Side-chain substitutions in a nanobody against a bacterial cupin protein

The starting design was a nanobody (VHH) of 126 residues, modeled against the edge of a strand in a bacterial cupin domain-containing protein. Every structure and outcome here is a computed view of the interface, with no laboratory measurement behind it.

Target: MSAGLYVLSAGRPDSQSPHRQDEMYFVVRGRARMRVGEEEQPVLAGSVIFVEAGVEHQFRDIEQDLEVLVFFAPAES

Starting nanobody: EVQLQASGGGLVQAGGSLRLSCAASGRTSSIAAVAWFRQAPGKEREFVTAILWFLGITSYTDSVKGRFTISRDNAKNTVYLEMNSLKPEDTAVYYCATGFQIHFDKLPRPDQWDYWGQGTQVTVSS

Here is the predicted structure of the unmutated complex.
């Protein structure tokens, strides 16, 4: 397992690609929407999002600079 | 864009102390973390310590643990490095850097850090 901290700026597109690992996000701060596959929901501080390996995902409509902890299982390489 | 200004270097005797400052300006809300790196003459830039900008969690390279303390004052957009029990091998130019997408297992890698300040010289005499 590996981990990181990402800041995504308000008004800028998230350019993530699907990863070969399962991912989990914990939103530290900010306000946005999160699309996972074809589902989309609002996210804010305290939100937890799980993304299965290979599933397309994107933070969208970032209203406040978004800071997220991200975890990969197995480790991102 | 974020701009960084490192300051506070100088000459000090072994066993002495110094405090470095790294002042951030520009889009400081986009900062995930700030790191200190150092570069001795003829050597590659090496990781010293980092702090997560808002969460305040710190990491240190083994050779400085217990002697160096990183801290932040987010109201002043400034990160500090308190260096105690200085040794001649701490002699280097010290740089601060910021990152927006930080992988915790890659903290020592200079290429993950997006913006760099000018260095400040620290010289520790024996």
């Amino acid at each position: 397992m590996s981990a990181g901290l990402y800041v995504l700026s308000a008004g800028r597109p998230d350019s993530q690609s699907p990863h070969r690992q399962d991912e989990m996000y914990f939103v530290v701060r900010g306000r946005a929407r999160m699309r996972v596959g074809e589902e989309e929901q609002p996210v804010l501080a305290g939100s937890v999002i799980f993304v299965e390996a290979g599933v397309e995902h994107q933070f969208r409509d970032i209203e406040q600079d978004l800071e997220v902890l991200v975890f990969f299982a197995p480790a991102e390489s | 864009e974020v701009q960084l200004q490192a300051s506070g270097g100088g000459l000090v005797q072994a066993g002495g102390s110094l405090r470095l400052s790294c002042a951030a300006s520009g889009r400081t809300s986009s900062i995930a973390a700030v790191a200190w790196f150092r570069q001795a003459p003829g050597k590659e830039r090496e990781f010293v310590t980092a702090i997560l900008w808002f969460l305040g969690i710190t990491s240190y390279t083994d050779s400085v643990k217990g002697r160096f303390t990183i801290s932040r004052d987010n109201a002043k957009n400034t990160v500090y490095l308190e260096m105690n029990s200085l040794k001649p091998e701490d002699t280097a130019v010290y740089y601060c850097a910021t990152g927006f997408q930080i992988h915790f297992d890659k903290l020592p890698r200079p290429d993950q850090w997006d913006y760099w300040g000018q260095g400040t010289q620290v010289t520790v005499s024996s």

Numbering runs sequentially along each chain rather than by an antibody scheme. The nanobody's CDR3 lay alongside the target strand, with F100, I102 and F104 making backbone hydrogen bonds to target V7, L5 and A3, respectively. F104 also packed against target A3, G4, L5 and L69. Binder Q101 and H103 rested on target Y6, and H103 hydrogen-bonded to both Y6 and target E76.

In CDR1, R27 hydrogen-bonded to target S9 near the like-charged R12, S29 hydrogen-bonded to target R29 and D65, and A32 lay against target L5. In CDR2, L52, F54 and L55 met target L5, R29 and V28, respectively. Each round was built on and compared with the best design so far, called the reference.

Round 1. The modeled complex suggested that S29R with L55F greatly loosened binding. The variant could not be placed on the target with confidence. Arginine at binder position 29 may have been repelled by the target's own R29, and phenylalanine may have crowded target V28, but the two effects could not be separated.

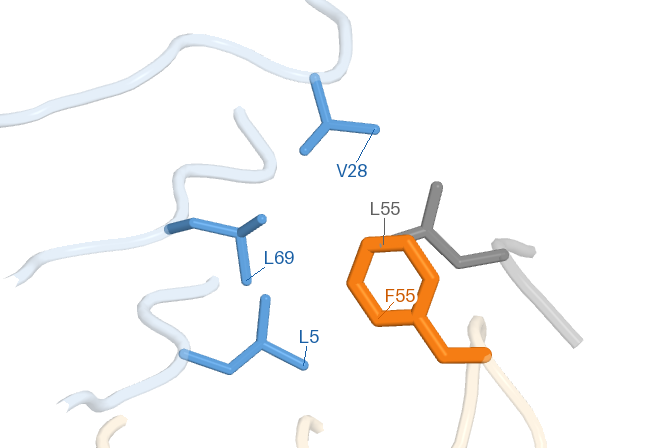
L55F beside target L5, V28 and L69, with the old side chain gray, the new one orange and target residues blue. The close-ups each come from a single predicted structure, whose polar contacts are dashed; the discussion ignores those that don't recur across predictions.

Round 2. The L52N, Q101S variant was predicted to bind far worse. Its position on the target was uncertain. Asparagine put a polar amide where leucine had covered the hydrophobic target L5, while serine was perhaps too short to replace glutamine against the ring of target Y6.

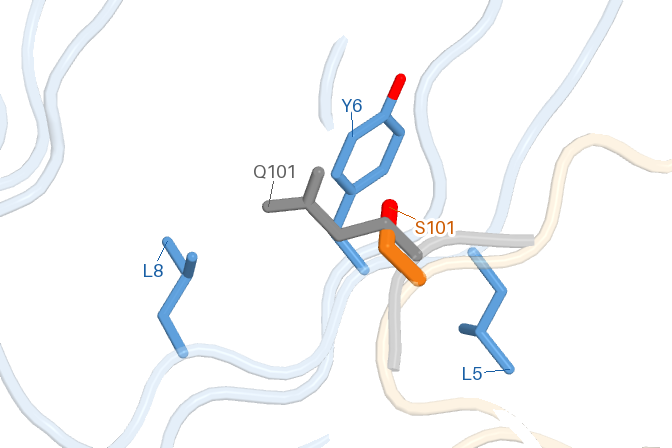
Q101S with target L5, Y6 and L8.

Round 3. For S29M, I102L and F104I together, the computed verdict was a severely impaired binder. No dependable arrangement emerged. Methionine lacked the hydroxyl of binder S29, and isoleucine was smaller than the F104 ring that had spanned target A3, G4, L5 and L69. Leucine at 102 could in principle still make the backbone bond, though it favors strands less than isoleucine does.

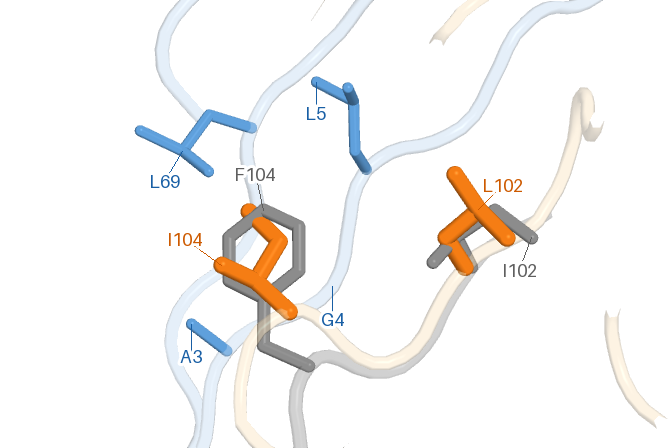
F104I and I102L with target A3, G4, L5 and L69.

Round 4. Against the reference, the S30Y, L52Y variant was probably a much weaker binder in the model. Binder S30 had only grazed target V7, S9 and D65, and L52 had rested on target L5. Either site may have lacked room for tyrosine, although the complex was too uncertain to show a clash.

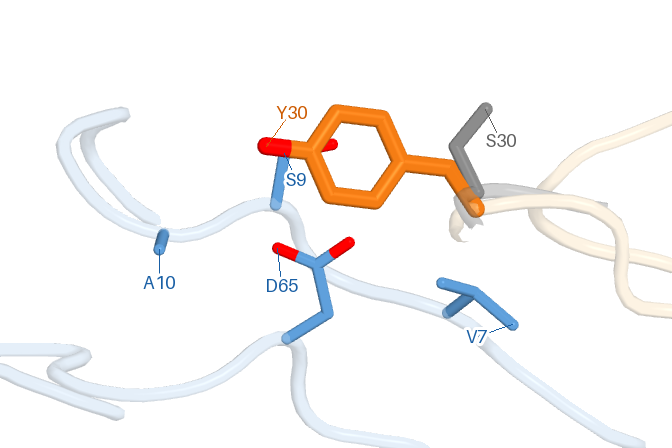
S30Y, laid onto the earlier design's pose, with target V7, S9, A10 and D65.

Round 5. For I31L, Q101M and D114K, the predicted call was far worse. Binder I31 had brushed target V7 and R29, Q101 had lain on target Y6, and D114 had no lasting contact. The variant yielded no reliable complex, and those earlier contacts did not explain why.

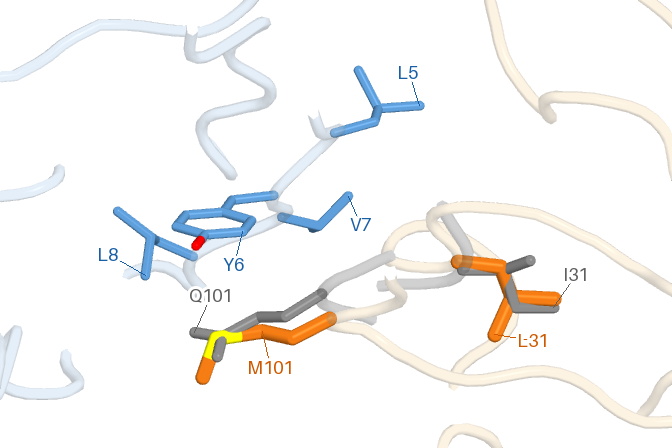
Q101M and I31L, laid onto the earlier design's pose, with target L5, Y6, V7 and L8.

Round 6. Modeling suggested that F54Q, I102W and H103K sharply loosened binding. The nanobody found no convincing placement. The substitutions removed a ring from target R29, put a very bulky residue in the paired strand opposite target L5, and replaced the histidine that had bonded to target Y6 and E76. Any of these could have contributed.

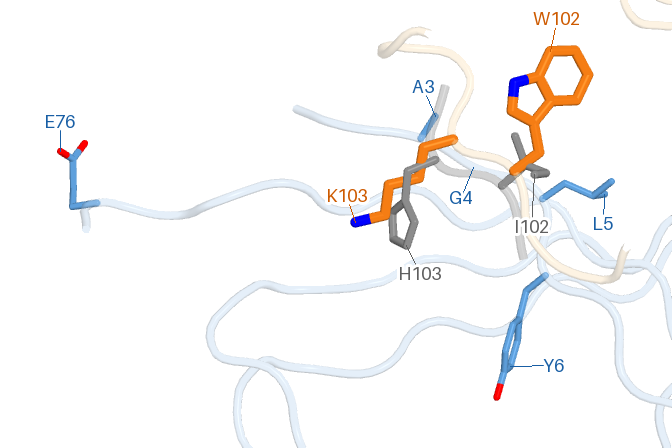
I102W and H103K with target A3, G4, L5, Y6 and E76.

Round 7. The S30A, F100Q, Q101M variant was predicted to bind better, and it became the reference. Q100 kept the backbone pairing with target V7, added a hydrogen bond to that residue's backbone, and packed on target Y6 and V7. M101 extended beyond Y6 to target G4 and V70, as a flexible nonpolar chain can. A30 remained peripheral.

Elsewhere, binder S29 traded its bonds to target R29 and D65 for one to S9, A32 gained contact with target V7, and L55 eased off target V28. Closer contact along the strand was a plausible source of the gain, but no single substitution earned the credit, and Q101M had also been part of round 5.

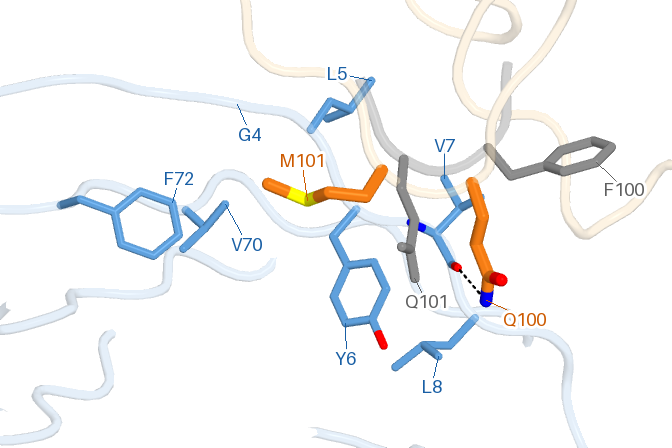
Q101M and F100Q with target G4, L5, Y6, V7, L8, V70 and F72.

Round 8. For F54R with K106R, the computed verdict was an impaired binder. R54 still packed on target R29 and formed a salt bridge with target E67, at the price of bringing two positive charges together. R106 kept the lysine's hydrogen bond to the backbone of target E76, and binder D105 settled against target S2. These contacts did not clearly account for the decline.

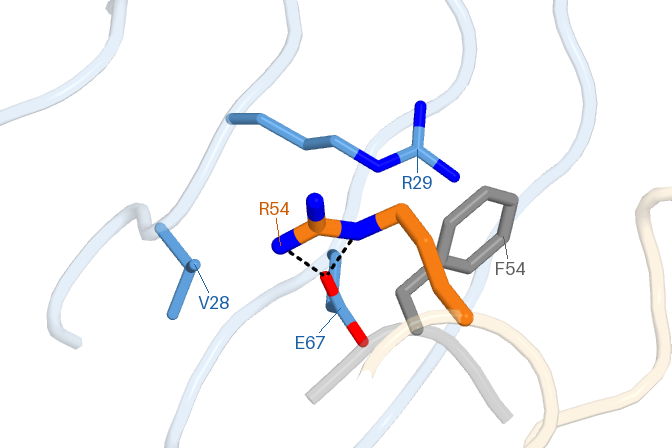
F54R with target V28, R29 and E67.

Round 9. Against the reference, the S29D, L55M, D105E variant was probably the weaker binder in the model. D29 kept the hydrogen bond to target S9 and also packed against it. M55 reached target L5, whereas leucine had only skimmed V28 and E67. E105 gave up a faint contact with target S2 and A3. A carboxylate near target D65 may have been costly, though the contacts showed no such repulsion.

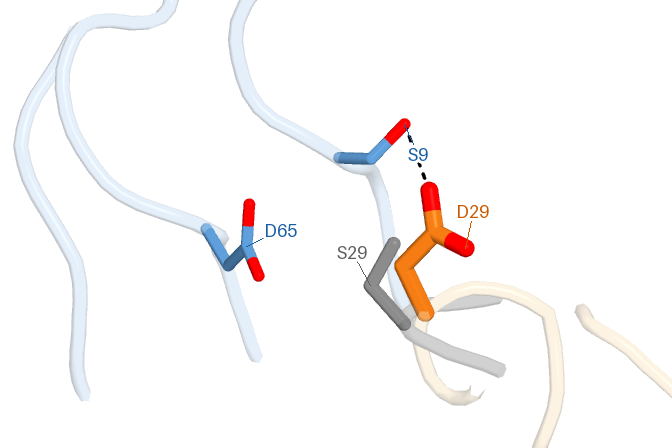
S29D with target S9 and D65.

Round 10. For R27L with F54R, the predicted call was far worse. R54 again bridged to target E67 beside target R29, and binder D105 again met target S2. Binder R27 had packed on target R12 despite their like charges, whereas L27 made no lasting contact. Since the arginine at 54 behaved much as in round 8, the steeper fall hinted that R27 was useful.

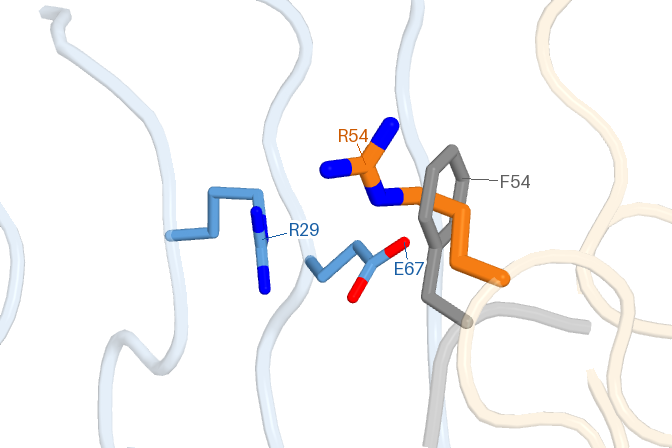
F54R with target R29 and E67.

Round 11. The modeled complex suggested that L55Y, I102H and D105Y greatly loosened binding. Y55 packed on target L5 and E67 and hydrogen-bonded to E67. H102 preserved the backbone bond to target L5, and Y105 found no steady partner. However, binder L52 left target L5 and F54 left target R29, so the tyrosine at 55 may have gained its contacts by displacing its neighbors.

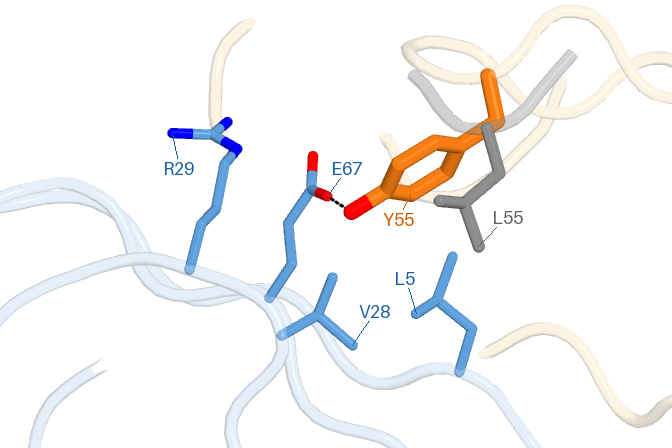
L55Y with target L5, V28, R29 and E67.

Round 12. The S29A, A32V, I102F variant was predicted to bind far worse. Its placement was unreliable. Alanine at 29 offered no hydroxyl to target S9. Valine added bulk where binder A32 had fitted against target L5 and V7, and phenylalanine enlarged a residue of the paired strand, so crowding was also possible.

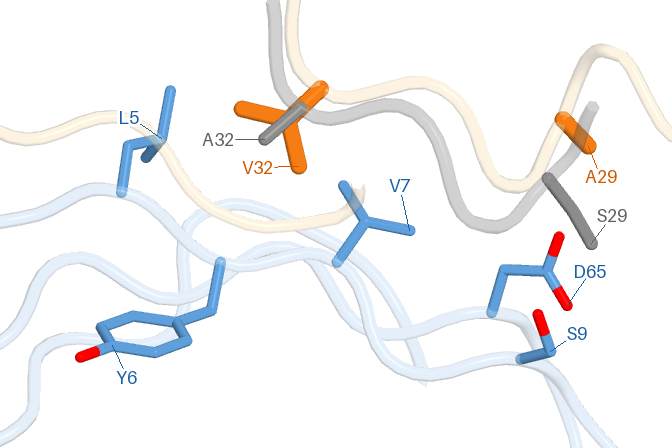
A32V and S29A with target L5, Y6, V7, S9 and D65.

Round 13. For S29R, L52F and F104M, the computed verdict was a severely impaired binder. No trustworthy complex formed. The small serine by target S9 and the leucine on target L5 both gave way to larger residues. Methionine at 104 remained nonpolar, but may have been a poor match for the surface that the flat ring had covered.

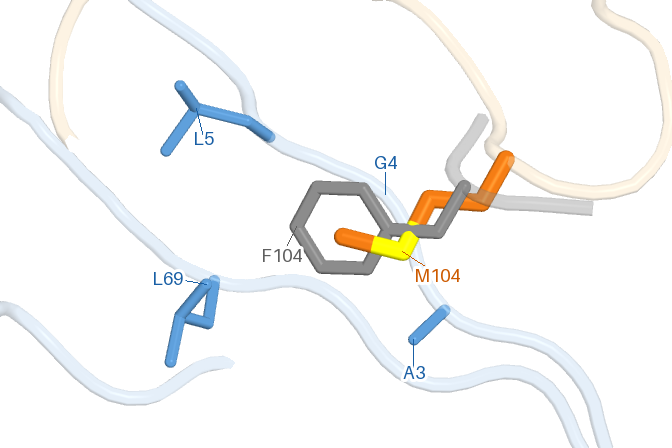
F104M with target A3, G4, L5 and L69.

Round 14. Against the reference, the S29F, A32N, L55I variant was probably a far weaker binder in the model. Its orientation was unresolved. Phenylalanine could not supply a side-chain hydrogen bond to target S9, and asparagine put a larger, polar group by the nonpolar target L5 and V7. Binder L55 had little contact to lose.

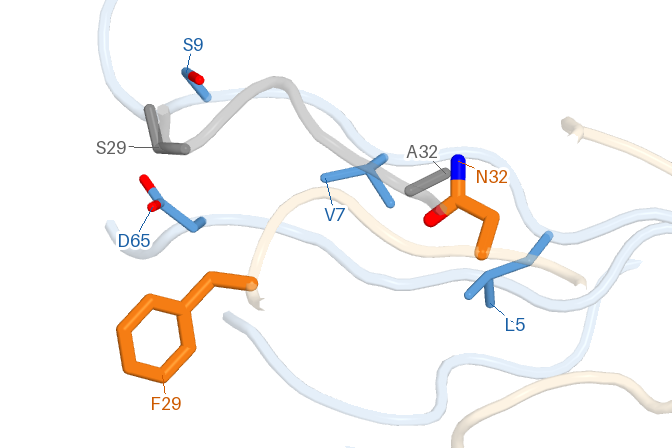
A32N and S29F with target L5, V7, S9 and D65.

Round 15. For F54R with P108G, the predicted call was better, and the pair was carried into the new reference. Where phenylalanine had met only target R29, R54 packed on both R29 and E67 and formed a salt bridge with E67. Neither proline nor glycine at 108 held a steady contact. Because R54 had made the same salt bridge in rounds 8 and 10, that bond alone did not explain the gain. Glycine may have let CDR3 relax, but it was never tested alone.

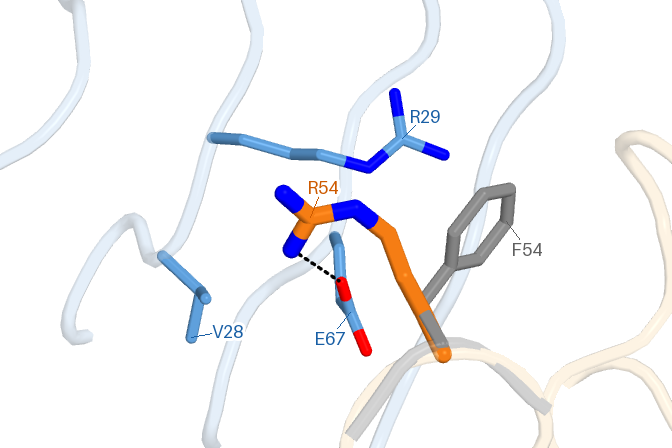
F54R with target V28, R29 and E67.

Round 16. Modeling suggested that S29A, R54L and F104R sharply loosened binding. No pose could be trusted. Alanine removed the hydroxyl beside target S9, and leucine could not form a salt bridge with target E67. Arginine at 104 brought a charge to the nonpolar patch around target L5 and L69, where burying it would probably be costly.

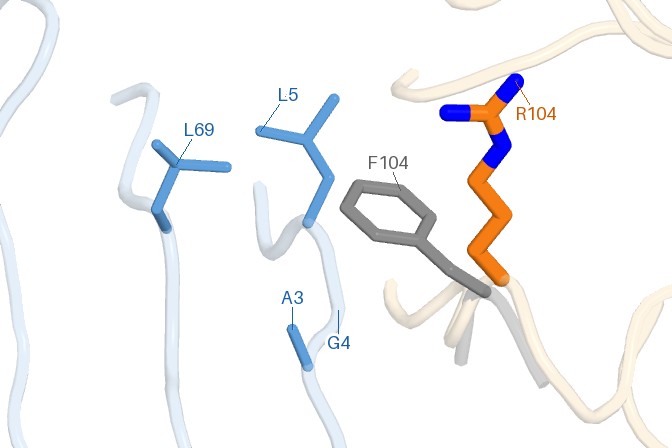
F104R, laid onto the earlier design's pose, with target A3, G4, L5 and L69.

Round 17. The S29I, L52D, I102L variant was predicted to bind far worse. I29 lost the hydrogen bond to target S9 and only brushed target V7, R29 and D65. D52 gave up the packing on target L5 and sat near the like-charged target E67, a likely penalty. L102 kept its backbone bond. Binder H103 gained a hydrogen bond to target Y6, but E1 lost a salt bridge with target R12, R27 left that same residue, and Q100 left Y6.

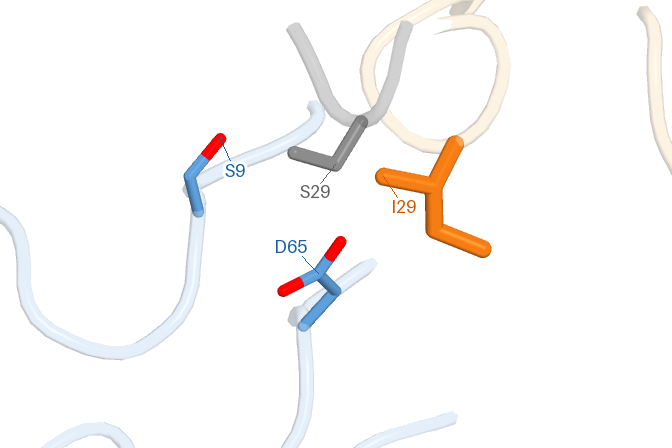
S29I with target S9 and D65.

Round 18. For R54P with H103K, the computed verdict was a severely impaired binder. K103 packed on target F72 and E76, as histidine had, and added a salt bridge with E76. Binder K106 lost its own bridge to E76, so the lysines may simply have competed. P54 touched target L5 in place of R29 and E67, while binder L52 left L5 and M101 left target G4. Proline may have distorted CDR2.

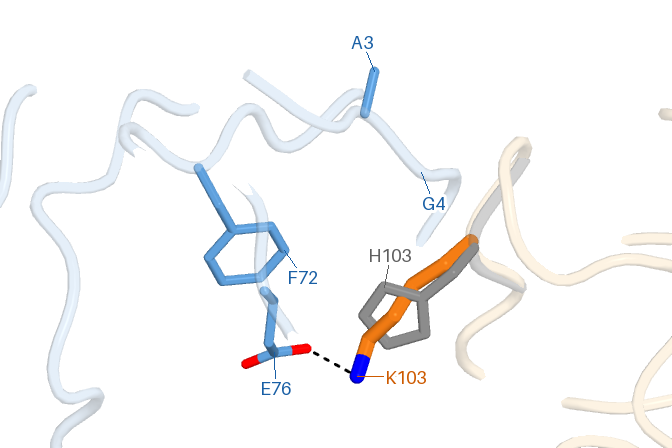
H103K with target A3, G4, F72 and E76.

Round 19. Against the reference, the R54K, Q100L variant was probably a much weaker binder in the model. It could not be positioned confidently. Lysine kept the charge facing target E67 but lacked arginine's broad, flat end. Leucine had no side-chain amide to offer the backbone of target V7. Either loss might have mattered.

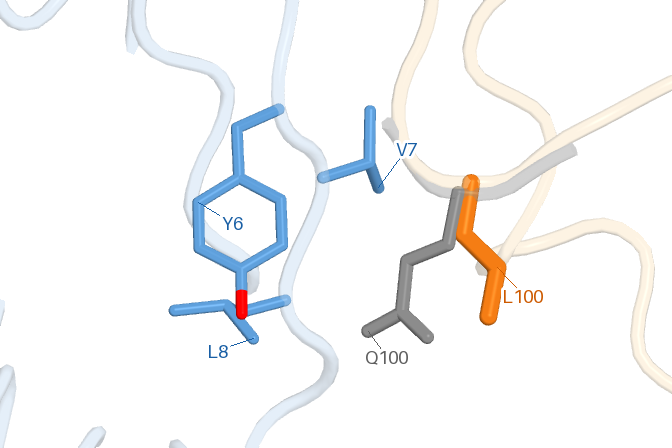
Q100L with target Y6, V7 and L8.

The best design overall came from round 15 and carried S30A, F54R, F100Q, Q101M and P108G. It was predicted to bind far better than the start, with a confidently modeled interface.

Final nanobody: EVQLQASGGGLVQAGGSLRLSCAASGRTSAIAAVAWFRQAPGKEREFVTAILWRLGITSYTDSVKGRFTISRDNAKNTVYLEMNSLKPEDTAVYYCATGQMIHFDKLGRPDQWDYWGQGTQVTVSS

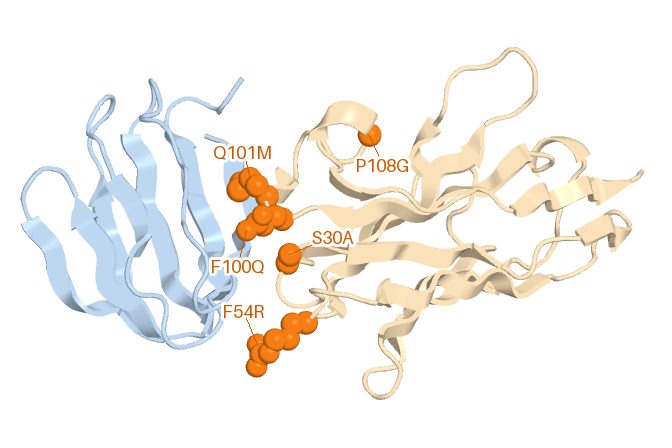
The whole final complex, with the target pale blue, the binder pale orange and side chains that differ from the start as orange spheres.

The predictions favored a binder whose CDR3 paired with the target strand, joining the backbones of positions 100, 102 and 104 to target V7, L5 and A3. The preferred side chains were a hydrogen-bonding glutamine at 100, a flexible nonpolar methionine at 101 across target G4, Y6 and V70, isoleucine at 102, and an aromatic ring at 104 against target L5 and L69. Binder H103 rested on target F72 and E76, and K106 supplied the charge partner for E76.

Around that strand, the models favored a small hydroxyl at binder position 29 for target S9, a small nonpolar residue at 32, and leucine at 52 over target L5. Binder E1 and R27 met target R12. Arginine at 54 paired with target E67, but came out ahead only alongside glycine at 108.

The predictions argued against bulky replacements at binder positions 29, 30, 32 and 52, polar or charged groups against target L5, an acid near target E67, and loss of the ring at 104. Since every round combined substitutions, these preferences remained inferences. A new salt bridge or hydrogen bond was no assurance of better predicted binding, especially when neighboring contacts were lost.